# A helical minibinder against an anaerobic benzoate catabolism regulator

The target is an anaerobic benzoate catabolism transcriptional regulator from Pasteurellaceae, or possibly one domain of it. Its site combines a leucine-rich helical surface near the C-terminus with a more polar patch of helix and loop nearer the N-terminus.

Target sequence: MSILVPFKKWNKENGVKDKVEINKQVGASIAKYRKALGLSQAKVAEILGLSNDAISRMERGKIGLNVERLCEFATLFQCRVSDLITDSSLQPSDQIYQLDRLLNQLDDMERKKLILLIEKMIEWKN

Starting binder, 66 residues: SDEEARERARRRRIFAQIGAIIFQIWLEAEREEAGGETEETEEREEREYENFVEFLDEMLDEILPN

Computed backbone of the complex, before any changes:
Amino acid sequence: MSILVPFKKWNKENGVKDKVEINKQVGASIAKYRKALGLSQAKVAEILGLSNDAISRMERGKIGLNVERLCEFATLFQCRVSDLITDSSLQPSDQIYQLDRLLNQLDDMERKKLILLIEKMIEWKN
Amino acid sequence: SDEEARERARRRRIFAQIGAIIFQIWLEAEREEAGGETEETEEREEREYENFVEFLDEMLDEILPN
Repeated sequence: MSILVPFKKWNKENGVKDKVEINKQVGASIAKYRKALGLSQAKVAEILGLSNDAISRMERGKIGLNVERLCEFATLFQCRVSDLITDSSLQPSDQIYQLDRLLNQLDDMERKKLILLIEKMIEWKN
Repeated sequence: SDEEARERARRRRIFAQIGAIIFQIWLEAEREEAGGETEETEEREEREYENFVEFLDEMLDEILPN
């Protein structure tokens, strides 16, 4: 930290985000957790009693979320509110860590079935 | 529900999460080939994700029957 740094410059250098960027980050985290659970926006809207448009706007950061709403998402995703408001990047290291953790929860028979799923996904994509 | 039902639900959840992560990796690779994120790219990716979810539900029913 330099000796004399204006507060606004200090915030930028230390990664403090403005309101618009925070809303986009939270929305992206919601979309990430929803997709990681294999849920559609329509399913989440049904569960939370919201319109599909509202979910879409929340995920795109067009609507800011209060704490009560964040708690509802955290409950649905079985995660902490802090998981939704921190920088939830799509970095490869985060994905590999999550895959490693999930794979370690499977036994040998389940891993064989997982290979079948992966083969079907490859066929489906091609 | 009994322990078997909870274990089946657990396996389905783990498989769905693994499949979804792999699919996201594929989308990210396609995004890089397409030259980055755009509004059109994001809308296309959401439609592809919806199609994937339908496929995933069908495959999990076949691979992990009740």

The binder meets this site with two helices, and each mutant is made from the running best and compared with it. All structures and binding outcomes here are predictions from a model, not measurements.

## The C-terminal helix and the Gly38 loop

Phe55Thr leaves computed binding about level and is not kept. The ring on binder helix 2 lies against target Lys120, Met121 and Trp124, while threonine reaches only Trp124. Binder Met59 picks up target Leu117, Met121 and Trp124, which may compensate.

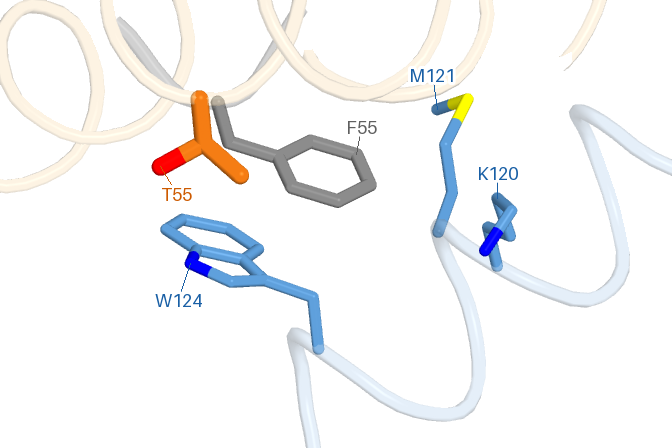
Phe55Thr beside target Lys120, Met121 and Trp124, with the old side chain gray, the new one orange and target residues blue. Each close-up shows one of several predicted models, with close polar atoms joined by dashes; the text follows the consensus of the predictions, so the two can differ.

Ile21Trp + Phe23Val + Glu28Phe + Phe52Ile sends computed binding far down. Previously, Ile21 touches target Gln95 and Leu99, Glu28 hydrogen-bonds to Gln95, and both phenylalanines meet target Trp124. The model cannot place this mutant reliably, so crowding at 21 and lost aromatic contact are only guesses.

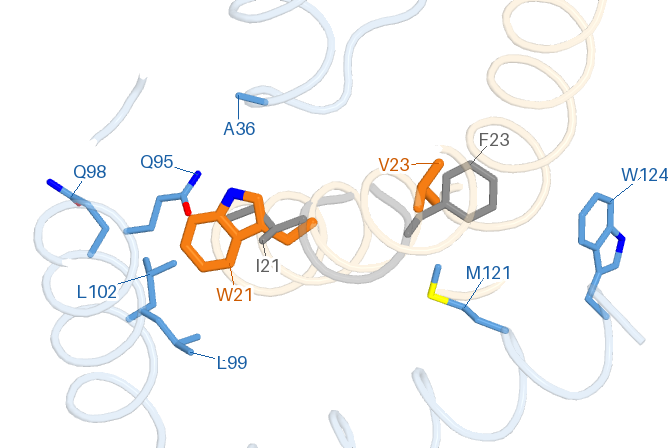
Ile21Trp and Phe23Val with target Gln95, Leu99, Met121 and Trp124.

Tyr49Trp is more likely to bind, by the model, and becomes the running best. Both rings rest on target Lys35 and Gly38 and hydrogen-bond to the Leu39 backbone, though tyrosine's bond to the Lys35 backbone is lost. Binder Met59 gains target Leu117. The broader indole may suit the loop, but the contacts do not clearly explain the gain.

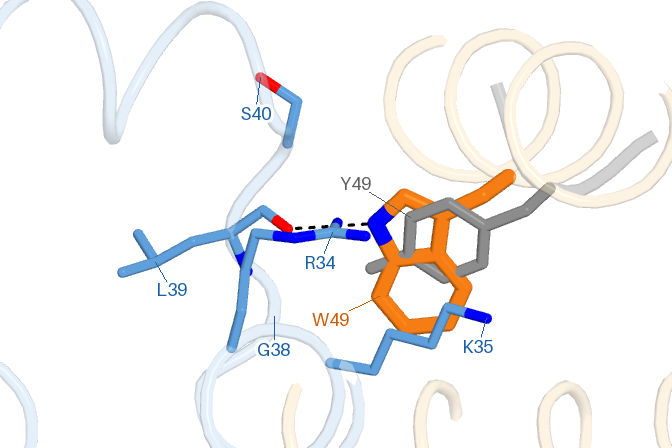
Tyr49Trp against target Lys35, Gly38 and Leu39.

## The leucine-rich face

With Met59Gln, computed binding hardly moves, and the running best stands. Glutamine retains target Lys120 but loses Leu117, suggesting that this nonpolar contact is dispensable.

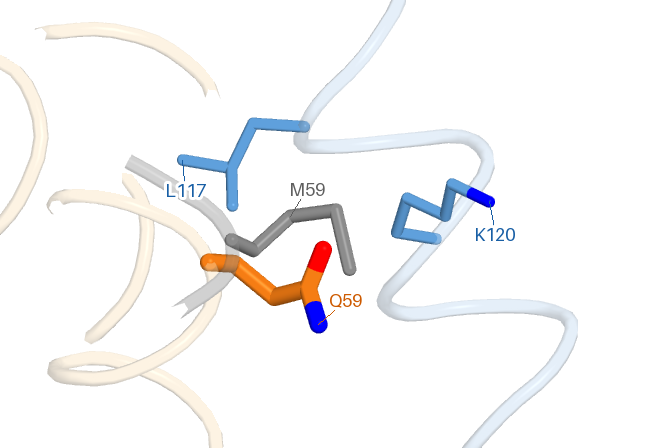
Met59Gln near target Leu117 and Lys120.

Computed binding goes down for Ile18Leu + Glu42Tyr + Asn51Leu + Leu56Met. Leu18 adds target Leu103 to its leucine neighbours, Tyr42 newly reaches target Gln41 and Arg60, Leu51 settles against target Trp124, and Met56 keeps target Leu117. These contacts do not account for the decline.

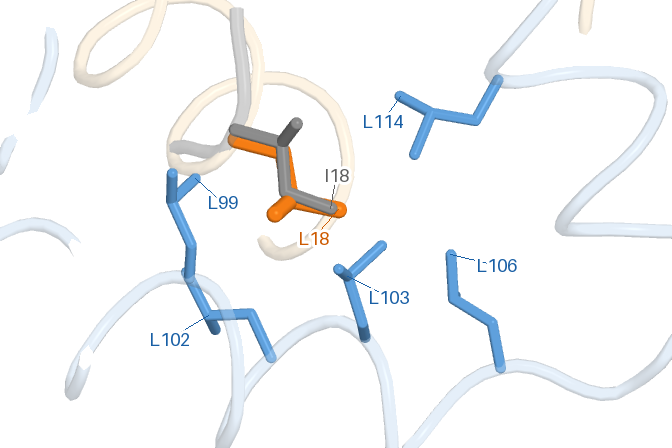
Ile18Leu among target Leu99, Leu102, Leu103, Leu106 and Leu114.

Phe15Leu is about as likely to bind, by the model, and the running best is unchanged. On helix 1, leucine holds target Leu106 and Leu114 while giving up Glu110, Lys113 and Leu117. Binder Ile63 and Leu64 make new contacts with Lys113, perhaps offsetting the smaller side chain.

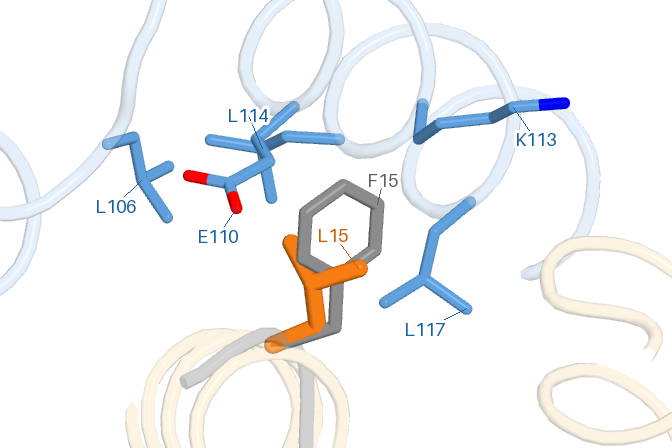
Phe15Leu with target Leu106, Glu110, Lys113, Leu114 and Leu117.

Gly19Ala makes little difference to computed binding and is set aside. The added methyl meets target Met121, which glycine only grazes, while binder Met59 loses target Leu117. There seems to be room here but little reward.

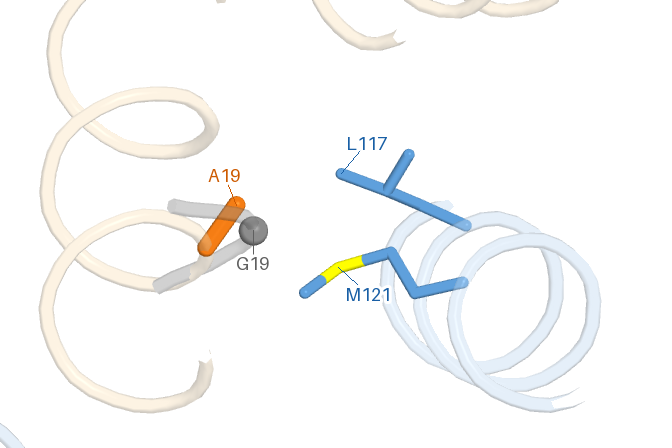
Gly19Ala beside target Leu117 and Met121.

## Around target Gln105 and Glu110

Ile14Trp + Glu30Gln + Phe52Met + Phe55Tyr is far less likely to bind, by the model, which finds no dependable arrangement. In the running best, Ile14 sits against target Leu102, Gln105 and Leu106, Glu30 pairs with target Lys125, and both phenylalanines cover target Met121 and Trp124. Tryptophan may be too bulky, but no edit is isolated.

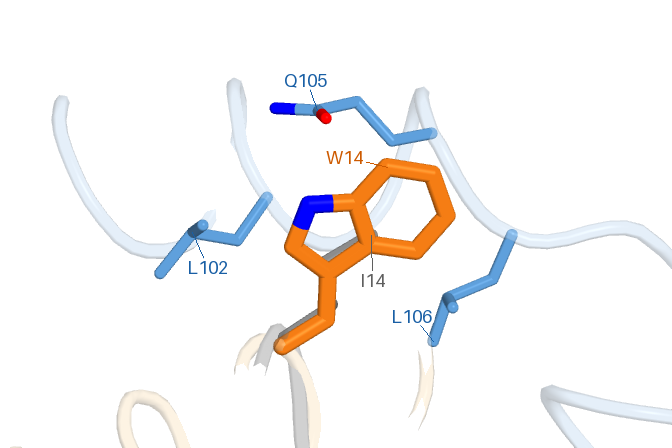
Ile14Trp, overlaid on the earlier design's pose, with target Leu102, Gln105 and Leu106.

For Arg10Ile + Glu43Arg + Glu50Asp + Leu56Ala, computed binding drops steeply. Arg10 gives up a hydrogen bond to the target's Gln105 backbone and a salt bridge to Glu110, and position 56 loses target Leu117. Those losses are plausible causes, since Glu43 and Glu50 have little contact to lose. None of the new side chains engages the target consistently.

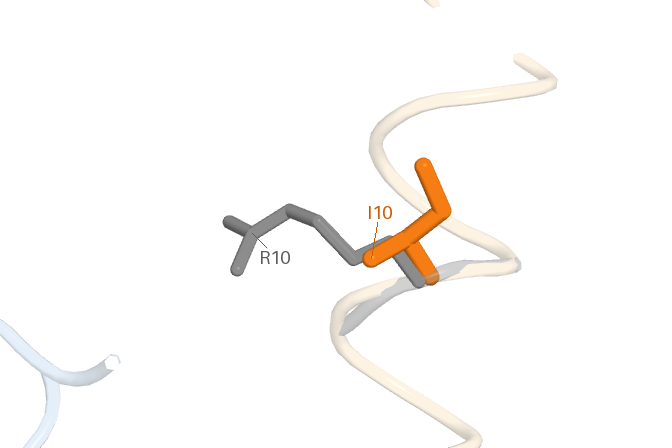
Arg10Ile, with the old binder overlaid on the new pose and no target residue near enough to draw.

Arg11Gln + Arg13Trp + Ile14Leu + Phe52Met takes computed binding a long way down. Gln11 turns a salt bridge with target Glu110 into a hydrogen bond. Trp13 gains target Leu102 as Leu14 loses it, and Met52 keeps target Trp124 but not Met121. Binder Arg10 also loses its backbone bond, and new contacts with target Ile3 and Trp10 suggest an altered fit.

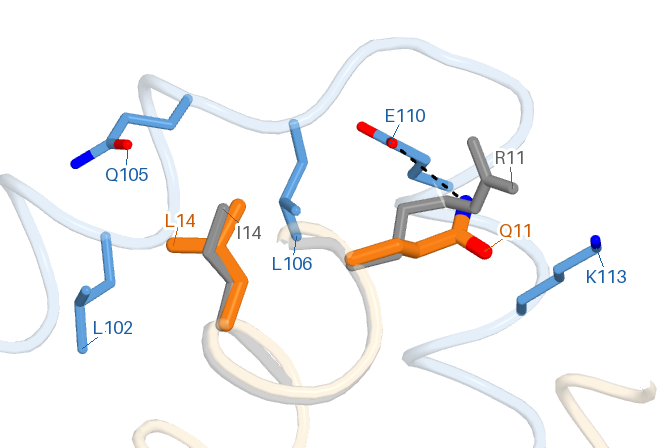
Ile14Leu and Arg11Gln near target Leu102, Gln105, Leu106 and Glu110, with the old binder overlaid on the new pose.

Computed binding holds roughly steady with Arg11Gln + Gly19Ala + Glu33Ala + Met59Glu, which is not carried forward. Gln11 again hydrogen-bonds to target Glu110, Ala19 meets target Met121, Glu59 keeps only target Lys120, and position 33 makes no lasting contact. Arg11Gln alone therefore seems unlikely to explain the previous mutant's fall.

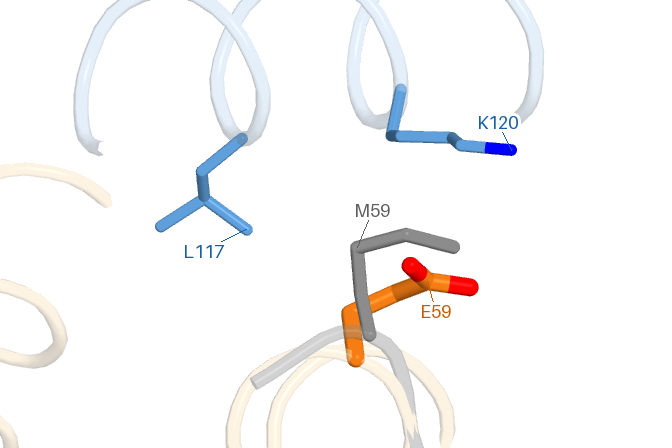
Met59Glu beside target Leu117 and Lys120.

## The nonpolar centre and its polar rim

Phe15Leu + Ala16Lys + Ala20Ser + Phe23Met raises computed binding and becomes the running best. Where the alanines make little or no contact, Lys16 lies against target Gly38 and Ser20 hydrogen-bonds to its backbone. Flexible Met23 keeps target Trp124 and adds Met121 and Lys125. Leu15 again holds target Leu106 and Leu114. As that edit is neutral alone, the gain probably involves the others, whose shares cannot be separated.

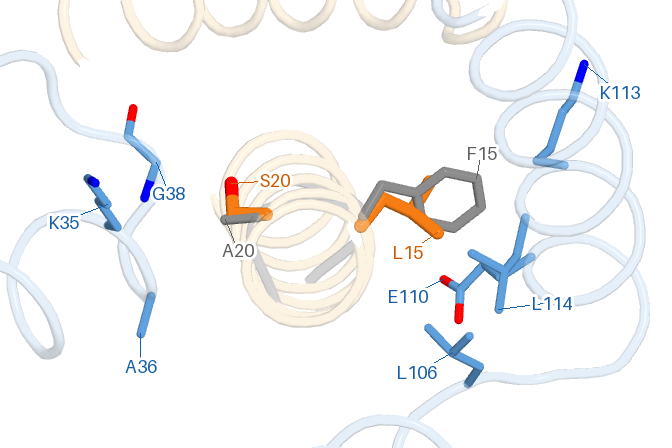
Phe15Leu and Ala20Ser with target Lys35, Gly38, Leu106 and Leu114.

Arg11Trp + Gln24Thr + Glu46Lys + Ile63Leu makes binding much less likely, by the model, and yields no trustworthy complex. The edits remove the charges that pair Arg11 with target Glu110 and Glu46 with target Arg34. They also replace Gln24, which bonds to the target's Lys32 backbone, and Ile63, which touches target Lys113, Leu116 and Leu117. Repulsion between Lys46 and Arg34 is one possible cause.

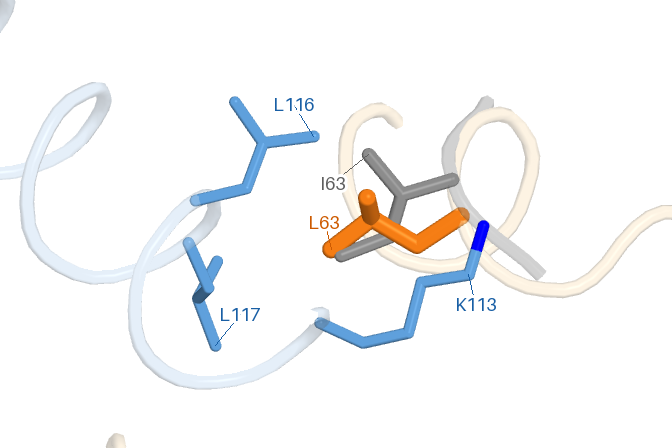
Ile63Leu, overlaid on the earlier design's pose, with target Lys113, Leu116 and Leu117.

Ile18Val leaves computed binding essentially unchanged and is not adopted. Valine keeps target Leu99, Leu102, Leu103 and Leu114 but loses Leu106, so the pocket apparently accepts a smaller branched residue. Binder Ser20 also loses its hydrogen bond, which argues against that bond being essential.

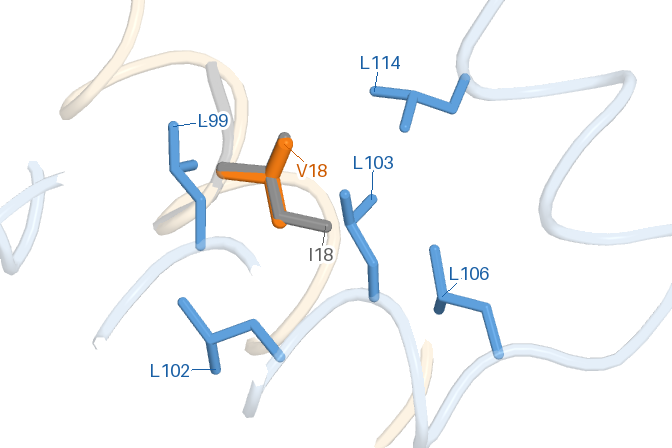
Ile18Val among target Leu99, Leu102, Leu103, Leu106 and Leu114.

With Arg10Gly + Ile21Lys + Trp49Gln + Leu56Val, computed binding falls sharply, and the binder's placement is uncertain. Lysine brings a charge where Ile21 nestles among target Ala36, Gln95, Gln98 and Leu99. Glycine cannot make Arg10's side-chain bonds, the ring against target Lys35 disappears, and the residue facing target Leu117 shortens. Any of these could contribute.

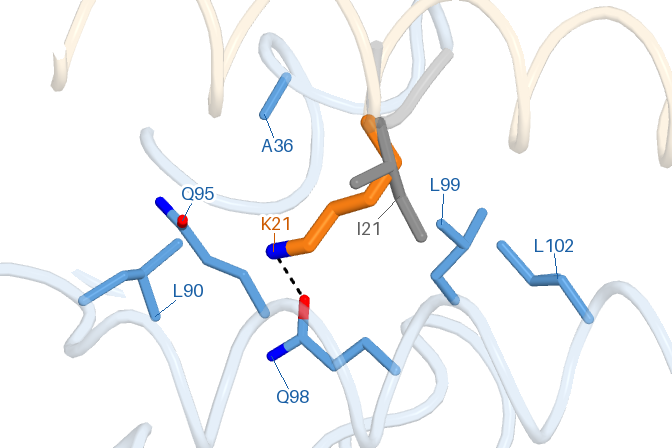
Ile21Lys with target Ala36, Gln95, Gln98 and Leu99.

Glu7Lys + Lys16Ala + Glu30Arg + Glu46Gln is much less likely to bind, by the model. Lys7 removes a like-charge approach to target Glu110, but Ala16 loses target Gly38, Arg30 forfeits the salt bridge to target Lys125, and Gln46 reduces the one with target Arg34 to a hydrogen bond. The lost pairings may outweigh the relief.

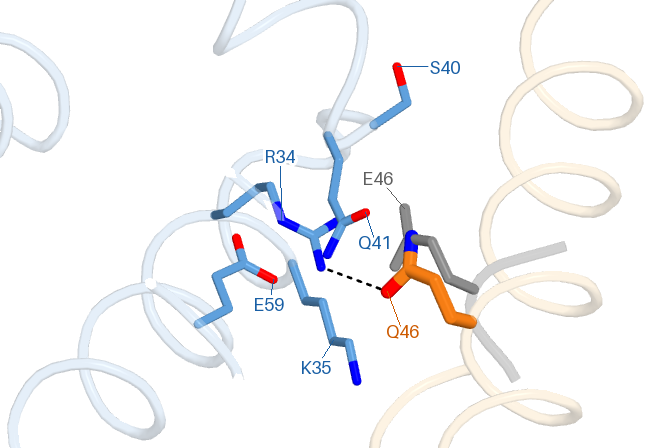
Glu46Gln near target Arg34, Gln41 and Glu59.

## The whole interface

The best design carries Phe15Leu + Ala16Lys + Ala20Ser + Phe23Met + Tyr49Trp, and its computed binding is far above that of the start.

Final sequence: SDEEARERARRRRILKQIGSIIMQIWLEAEREEAGGETEETEEREEREWENFVEFLDEMLDEILPN

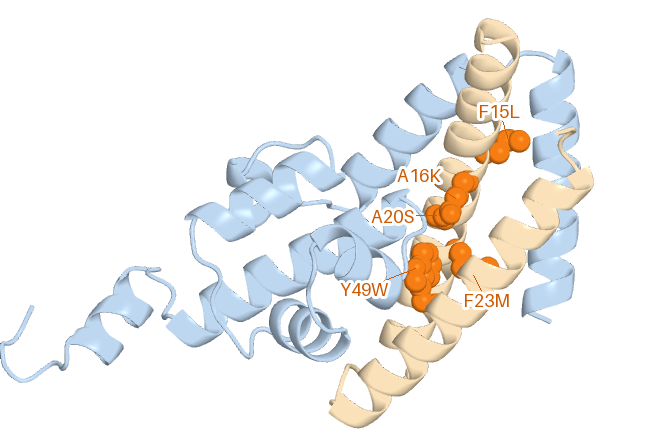
The final complex, with the target pale blue, the binder pale orange and side chains that differ from the start as orange spheres.

The predictions favor an aliphatic stripe on binder helix 1, formed by Ile14, Leu15, Ile18 and Ile21, against the target's leucines. On helix 2 they favor aromatic Phe52 against target Met121 and Trp124, and Leu56 against target Leu117. At the target's Gly38 loop, binder Trp49 is the only gain traced to a single edit. Lys16 and Ser20 at that loop are favored as part of a group with Leu15 and Met23.

Around the rim, the favored designs keep complementary charges: binder Arg10 for target Glu110, and binder Glu30 and Glu46 for target Lys125 and Arg34. Binder positions 55 and 59 tolerate polar residues, 15 accepts phenylalanine or leucine, and 18 accepts valine.

The predictions discourage removing or reversing those rim charges, putting bulk or charge at 21, and replacing Ile14, Phe52 or Leu56, although each of these cautions rests on mutants with several edits.